Nanobody substitutions against a metal-dependent phosphohydrolase

An aspartate in a loop of the target, a metal-dependent phosphohydrolase from Actinomycetes, marks this site: together with a nearby glutamate, it forms salt bridges with a lysine in CDR3, the nanobody's third binding loop. Every structure and outcome here is computed from modelled interfaces, and none is measured.

Target sequence: MDNPLGLPGSPAATALLAELEARWSEPHRRYHTRAHLHAVLTAIDTLAAHADDLLAVRLAAWFHDAVYEGRPGLDEERSAQLAHTRLTACGYPRAAEVARLVRVTATHIPGDRDAAVLCDADLSILGAPPAAYDRYSHAIRQEYHHVPTDLFKTGRAEVLTRLLAKGPLFHTPTAQSLWTEQATKNLARELAFLGI

Starting nanobody: QWQLVESGGGLVQAGGSLRLSCTASGFTVSDYIMGWYRQTAGNEREWVAAILRSGRTLYADSVKGRFTISRDNAKNTVYLQMNSLKPEDTAVYYCAALQMMGPTKPSIHYYWGQGTPVTVSS

Modelled complex:
């Protein structure tokens, strides 16, 4: 993993990589770990033909959950601000674009090709084999163990219902071909399991 | 700024009916999952019913066929019509607003009202 960020070598880039690796290794994380980050980066590479600025998309993946404190909306905004600040310090000329892409992961409603690649990659777990999907679902529940069980089940059921009712789950042709069928099955299976 | 105010609780005989109301201020009820929960002393709150942003309704098995949740967007209010009440329905009833977004980073914000007590006498 030489030069994982794809930035020109510098003390600032070296310090940034160390910071990001520490953040992604935080002990409260169950799903949003280094494994998730690497899965998203792998998915971005699978979708690379659909990206206009692949480096910006990969950097956005490194930052998209860099702040993960259980405060959705706020976490994504703080992650975007971190990306802007740190990439500017590294002399990266498109820090604002990376920050914009990070903000899109709060909603997964992409407005352009690069956002579509990032959003599809971030949601690629939905199309995983059943065992991997079930591990993800369990890990998410554990990250939110502090939420009363009935309230969490109600909210989760609505998210899954909306994903099944609204289309498309994925926005790039490659992600649609690879993941939509299995994702539909996975979402329906979890929804049935919730007993709502 | 967020407020949920429950009303309509009270004492009622078994077999009777009550209608609970939950009026929201500071947000629009149709933008959230709205739910009713109940709690007896020493126990966790138990989910009773929910109305989703789509308008779809969900019920716990213990209340299906007896309770109906509804929403009046013009009044920014959610209702729980409770019929055929049983002594085991005795609890403090809480309204909750929930927003959950995204399958991988659930954005979970919930607010509870102060509760409205319901006593069902035998």
């Amino acid at each position: 993993m030489d030069n994982p960020l794809g930035l020109p070598g510098s003390p600032a880039a070296t310090a940034l990589l160390a910071e990001l690796e520490a953040r992604w290794s935080e002990p409260h994380r169950r799903y949003h770990t280094r494994a998730h980050l690497h899965a998203v980066l792998t998915a971005i590479d699978t979708l690379a033909a659909h990206a206009d600025d692949l480096l910006a998309v990969r950097l956005a993946a490194w930052f998209h959950d860099a702040v993960y404190e259980g405060r959705p909306g706020l976490d994504e905004e703080r992650s975007a601000q971190l990306a802007h600040t740190r990439l500017t310090a590294c002399g990266y000329p498109r820090a604002a674009e990376v920050a914009r892409l990070v903000r899109v992961t709060a909603t997964h409603i992409p407005g352009d090709r690069d956002a579509a690649v990032l959003c599809d990659a971030d949601l690629s777990i939905l199309g995983a084999p059943p065992a991997a999907y079930d591990r993800y679902s369990h890990a998410i529940r554990q990250e939110y163990h502090h939420v009363p069980t009935d309230l969490f089940k109600t909210g989760r059921a609505e998210v899954l219902t909306r994903l099944l009712a609204k289309g498309p789950l994925f926005h790039t042709p490659t992600a649609q071909s690879l993941w939509t069928e299995q994702a539909t099955k996975n979402l329906a299976r979890e929804l049935a399991f919730l007993g709502i | 700024q967020w407020q949920l105010v429950e009303s309509g609780g009270g004492l009622v005989q078994a077999g009777g009916s009550l209608r609970l109301s939950c009026t929201a201020s500071g947000f629009t009820v149709s933008d959230y999952i709205m739910g009713w929960y109940r709690q007896t002393a020493g126990n966790e709150r138990e989910w009773v019913a929910a109305i989703l942003r789509s308008g779809r309704t969900l019920y716990a098995d213990s209340v299906k066929g007896r309770f109906t949740i509804s929403r009046d967007n013009a009044k920014n209010t959610v209702y729980l019509q409770m019929n055929s009440l049983k002594p085991e329905d005795t609890a403090v009833y809480y309204c909750a607003a929930l927003q959950m977004m995204g399958p991988t980073k659930p954005s979970i914000h919930y607010y509870w009202g102060q509760g409205t007590p319901v006593t069902v006498s035998s």

Numbering runs sequentially along each chain and follows no antibody scheme.

Q: Is the nanobody predicted to be a worse binder after changing isoleucine 108 to alanine in CDR3?

A: No, it is predicted to bind better, and the substitution is kept. Ile108 lies against the target's Tyr144, Val147 and Phe152. Alanine retains the Tyr144 contact and adds a backbone hydrogen bond to target His146, while binder Gln99 reaches target Pro72 and binder Lys105 settles against target Thr105 and His108. A smaller side chain may let the whole loop seat more closely.

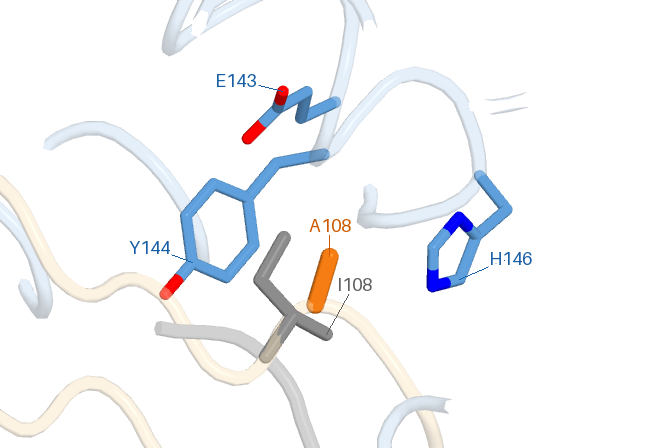
Isoleucine 108 (gray) to alanine (orange), with the old binder overlaid on the new pose and target Glu143, Tyr144 and His146 in blue. Here and below, any dashes link polar atoms that lie close in one sampled model; the discussion ignores those that don't recur across predictions.

Q: What is the net effect on predicted binding of changing serine 107 to valine in CDR3?

A: Essentially none, so serine stays. Ser107 rests on target Pro72, whereas valine only grazes target Tyr144 and Val147. Binder Ala108 takes over the Pro72 contact, which may offset losses such as the contact between binder Leu98 and target Val147.

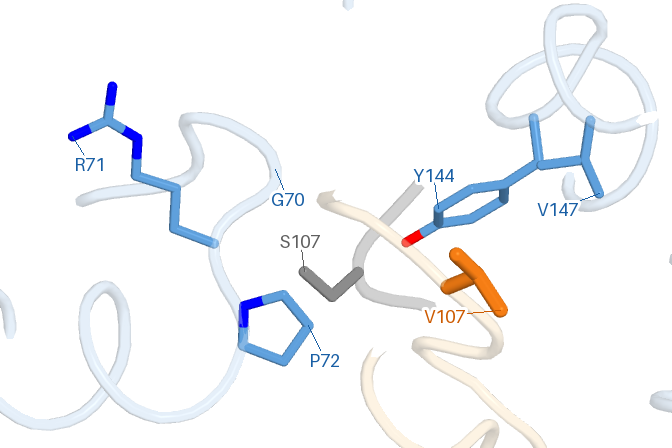
Serine 107 to valine, with target Pro72, Tyr144 and Val147.

Q: Is predicted binding better after changing tyrosine 111 to asparagine in CDR3, or not?

A: It is predicted to be worse, and tyrosine is retained. Tyr111 only brushes the target's Arg71 and Pro72, and asparagine makes no lasting contact. Binder Lys105 also leaves target His108. So faint a direct contact explains little, though the ring may help support the loop.

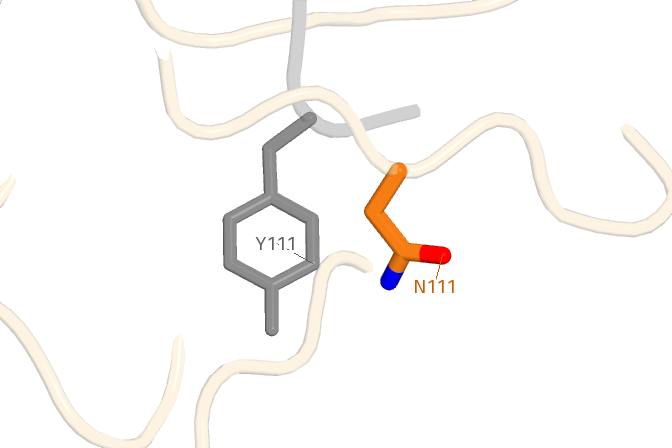
Tyrosine 111 to asparagine, with the old binder overlaid on the new pose.

Q: Would you expect changing proline 106 to leucine in CDR3 to loosen the nanobody's hold?

A: Yes, the modelled hold loosens, so proline stays. Pro106 fits against the target's His32, Ile140 and Tyr144, while leucine merely skims target Ile140 and Arg156. Proline's compact ring restricts the backbone, and a flexible leucine probably cannot preserve the same turn.

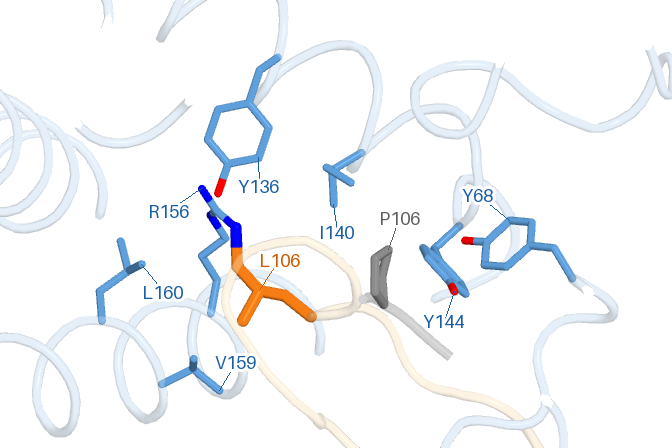
Proline 106 to leucine, with target Ile140, Tyr144 and Arg156.

Q: Is predicted binding lower or higher after changing arginine 53 to tryptophan in CDR2?

A: Higher, and this becomes the best design so far. Arg53 places a positive charge near the target's positive Arg162. Tryptophan instead lies along a target helix, touching Gly155, Glu158, Val159 and Arg162. Relief of repulsion and the broad ring's packing plausibly outweigh the lost contact between binder Tyr110 and target Val147, at least in this version of the nanobody.

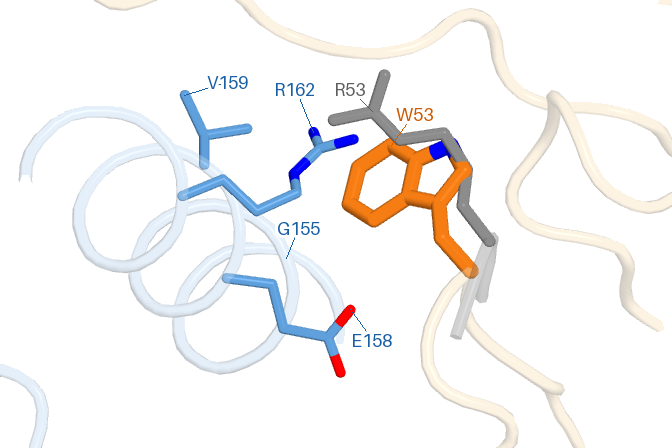
Arginine 53 to tryptophan, with target Gly155, Glu158, Val159 and Arg162.

Q: Would a CDR3 variant combining threonine 104 to valine with histidine 109 to glutamine be predicted to bind better or worse than the best design so far?

A: Better, by prediction, and both substitutions carry forward. Valine keeps threonine's backbone hydrogen bond to target His32 and its contact with target Leu123, and adds the target's Tyr31 and Tyr136. A methyl in place of a hydroxyl seems suited to these largely nonpolar neighbours. His109 leans on target Arg71, whereas glutamine meets target Gly70 and bonds to it backbone to backbone. Since the substitutions arrive together, neither can be credited alone.

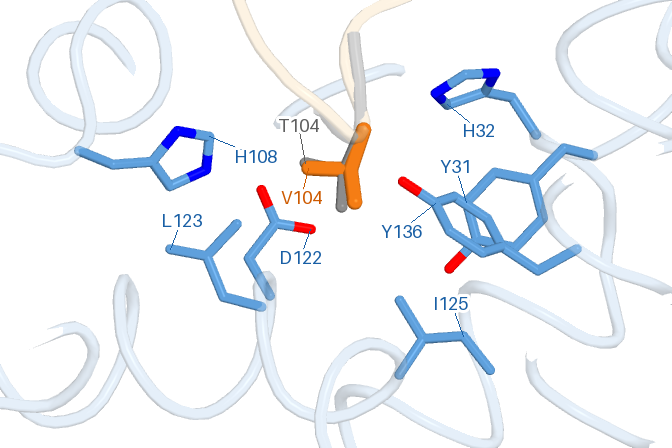
Threonine 104 to valine, with target Tyr31, His32, Leu123 and Tyr136.

Q: Does changing alanine 108 to isoleucine in CDR3 give a worse predicted binder than the best design so far?

A: Yes, it is predicted to bind far worse, so alanine remains. Ala108 touches target Pro72 and makes a backbone hydrogen bond to target His146. The restored isoleucine has only glancing contact with target Gly70 and His146. This agrees with the earlier result here and suggests that a branched side chain crowds the loop out of position.

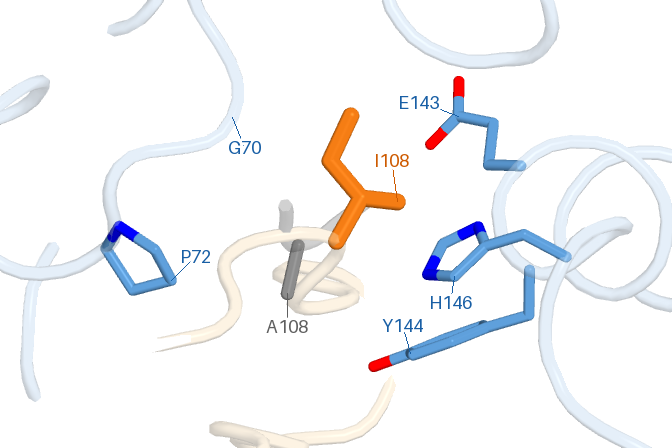
Alanine 108 to isoleucine, with target Gly70, Pro72 and His146.

Q: What is the net effect on predicted binding of changing tryptophan 53 to arginine in CDR2?

A: A predicted net gain, so arginine returns. Of tryptophan's helix contacts it keeps only target Arg162, despite their like charges. Meanwhile binder Ser107 and Tyr110 gain backbone hydrogen bonds to target Tyr68 and Arg71, respectively. The local contacts do not explain the reversal. Binder positions 104 and 109 have changed since tryptophan was favored, so the preference at 53 may depend on how CDR3 sits.

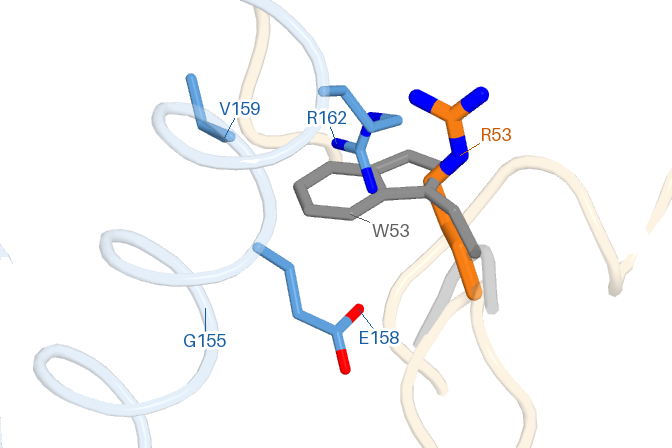
Tryptophan 53 to arginine, with target Gly155, Glu158, Val159 and Arg162.

Q: Is predicted binding better after changing both arginine 56 to histidine in CDR2 and serine 107 to asparagine in CDR3, or not?

A: It is predicted to be worse, and neither is kept. Arginine and histidine both touch target Thr154. Ser107 by now hydrogen bonds to target Tyr68 and the backbone of target Glu143, while asparagine only brushes the target's Gly70, Arg71, Pro72 and Tyr144. The longer amide may fit poorly where a hydroxyl sits, but this variant cannot separate the two substitutions.

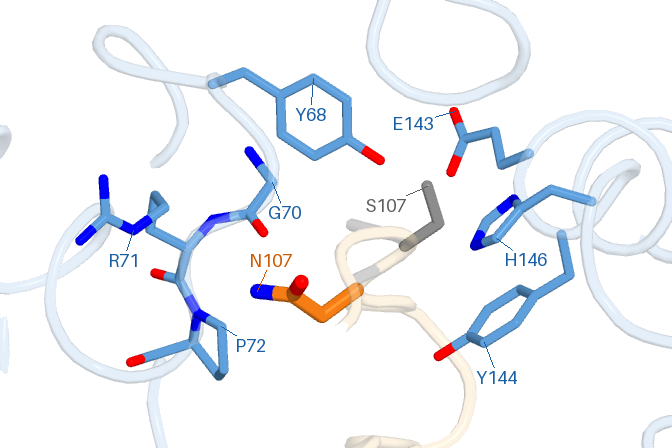
Serine 107 to asparagine, with target Tyr68, Pro72, Glu143 and Tyr144.

Q: Would you expect changing tyrosine 110 to alanine in CDR3 to loosen the hold?

A: Yes, the predicted hold loosens greatly, and tyrosine stays. Tyr110 lies against the target's His146 and Val147 and makes a backbone hydrogen bond to target Arg71. Alanine retains just a trace of the His146 contact. A methyl group is probably too short to cover this target loop.

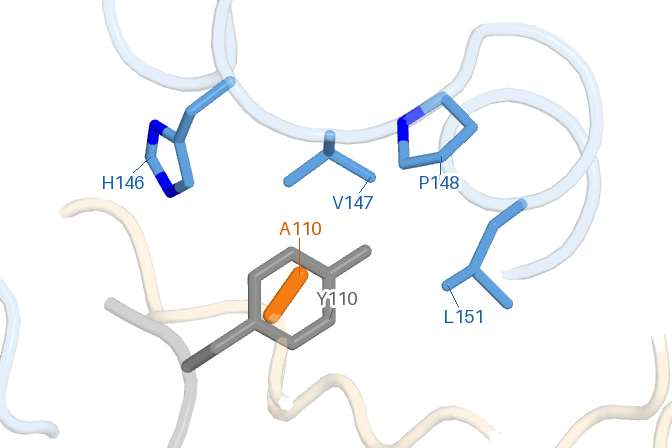
Tyrosine 110 to alanine, with target His146, Val147, Pro148 and Leu151.

Q: Is predicted binding lower or higher after changing serine 54 to aspartate in CDR2?

A: Much lower, so the variant is set aside. Ser54 hydrogen bonds to target Glu158, whereas aspartate confronts it with another negative charge. Binder Arg53 gains a salt bridge to that glutamate, but binder Leu52 loses contact with it. Replacing a hydrogen bond donor with a repelling group is the likely cost.

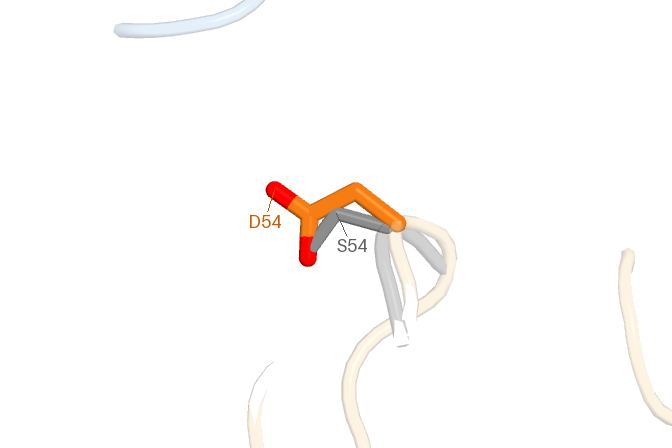
Serine 54 to aspartate, with the old binder overlaid on the new pose.

Q: Would the CDR2 variant leucine 52 to asparagine be predicted to bind better or worse than the best design so far?

A: Far worse in the model, and leucine is retained. Leu52 spans the target's Leu151, Thr154 and Glu158. Asparagine hydrogen bonds to the latter two but leaves Leu151, and binder Ser54, Arg56 and Leu58 also lose contacts with this helix. The new bonds, which must compete with water, apparently cannot repay the lost nonpolar packing.

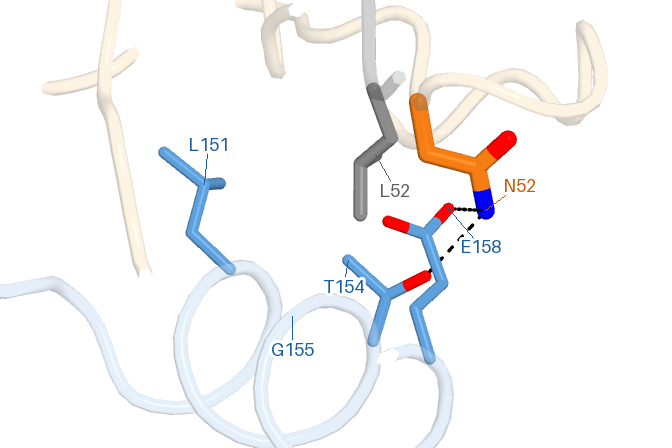
Leucine 52 to asparagine, with target Leu151, Thr154, Gly155 and Glu158.

Q: Is the nanobody predicted to be a worse binder after changing alanine 50 to valine in CDR2?

A: Yes, predicted binding is far worse, so alanine stays. Ala50 sits against target Leu151, yet the larger valine makes only marginal contact with target Leu151 and Thr154. Binder framework residue Trp47 shifts from target Pro148 to Asp150, and binder Ser54 loses its bond to target Glu158. The added bulk may push this face out of register.

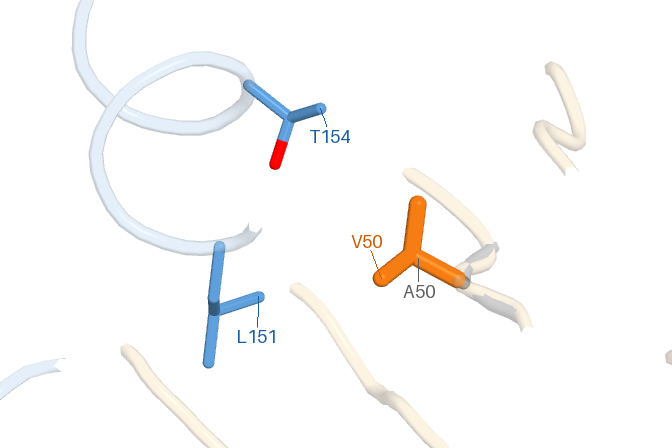
Alanine 50 to valine, with the old binder overlaid on the new pose beside target Leu151 and Thr154.

Q: What is the net effect on predicted binding of changing proline 106 to arginine in CDR3?

A: A large predicted loss, and proline remains. Pro106 now nestles among the target's His32, Asp65 and Tyr68. Arginine keeps only Tyr68 and forms no salt bridge with the aspartate, while binder Ser107 loses its bonds to target Tyr68 and Glu143. As with leucine, the loop appears to need proline's shape.

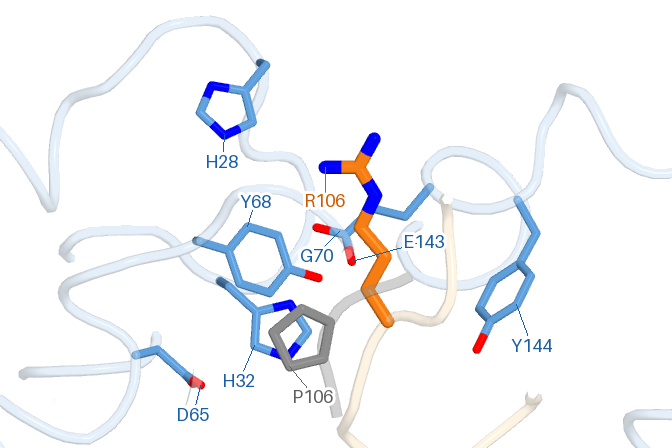
Proline 106 to arginine, with target His32, Asp65, Tyr68 and Glu143.

Q: Is predicted binding better after changing tyrosine 110 to glutamine in CDR3, or not?

A: It is predicted to be far worse, so tyrosine is kept. Glutamine still reaches target His146 but lacks tyrosine's contact with target Val147 and its backbone bond to target Arg71. Binder Ser107 also loses its bonds to target Tyr68. Taken with the alanine variant, this suggests that length alone cannot replace the aromatic ring.

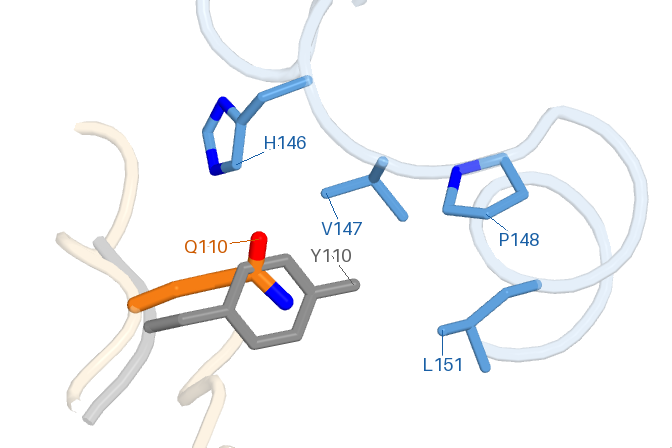
Tyrosine 110 to glutamine, with target His146, Val147, Pro148 and Leu151.

The best design overall carries threonine 104 to valine, isoleucine 108 to alanine and histidine 109 to glutamine. It is predicted to bind far better than the starting nanobody, and its interface is modelled with confidence.

Final nanobody: QWQLVESGGGLVQAGGSLRLSCTASGFTVSDYIMGWYRQTAGNEREWVAAILRSGRTLYADSVKGRFTISRDNAKNTVYLQMNSLKPEDTAVYYCAALQMMGPVKPSAQYYWGQGTPVTVSS

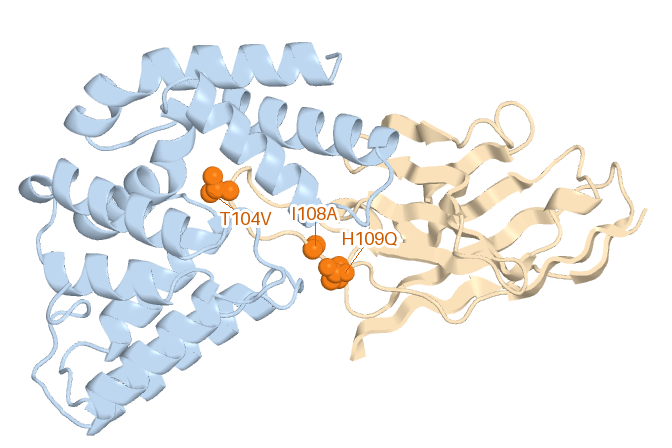
The final complex, with the target pale blue, the binder pale orange and the side chains that differ from the start as orange spheres.

The predictions favor a compact, closely seated CDR3, with proline at 106, a small alanine at 108 and aromatic rings at 110 and 111. Val104 and Gln109 are favored as a pair. Serine suits 107 in the final pose, although valine does about as well in an earlier design. Binder Lys105 pairs with target Asp65 and Glu76, and binder Met100 and Pro103 contact the target's helices, but these positions are untested.

In CDR2, the predictions favor a small residue at 50 and a nonpolar one at 52 against target Leu151, with a neutral hydrogen bond donor at 54 for target Glu158. Whether arginine or tryptophan is preferred at 53 depends on the rest of the design. They disfavor extra bulk at 50 or 108, a polar amide at 52, a negative charge at 54, and loss of the rings at 106, 110 or 111.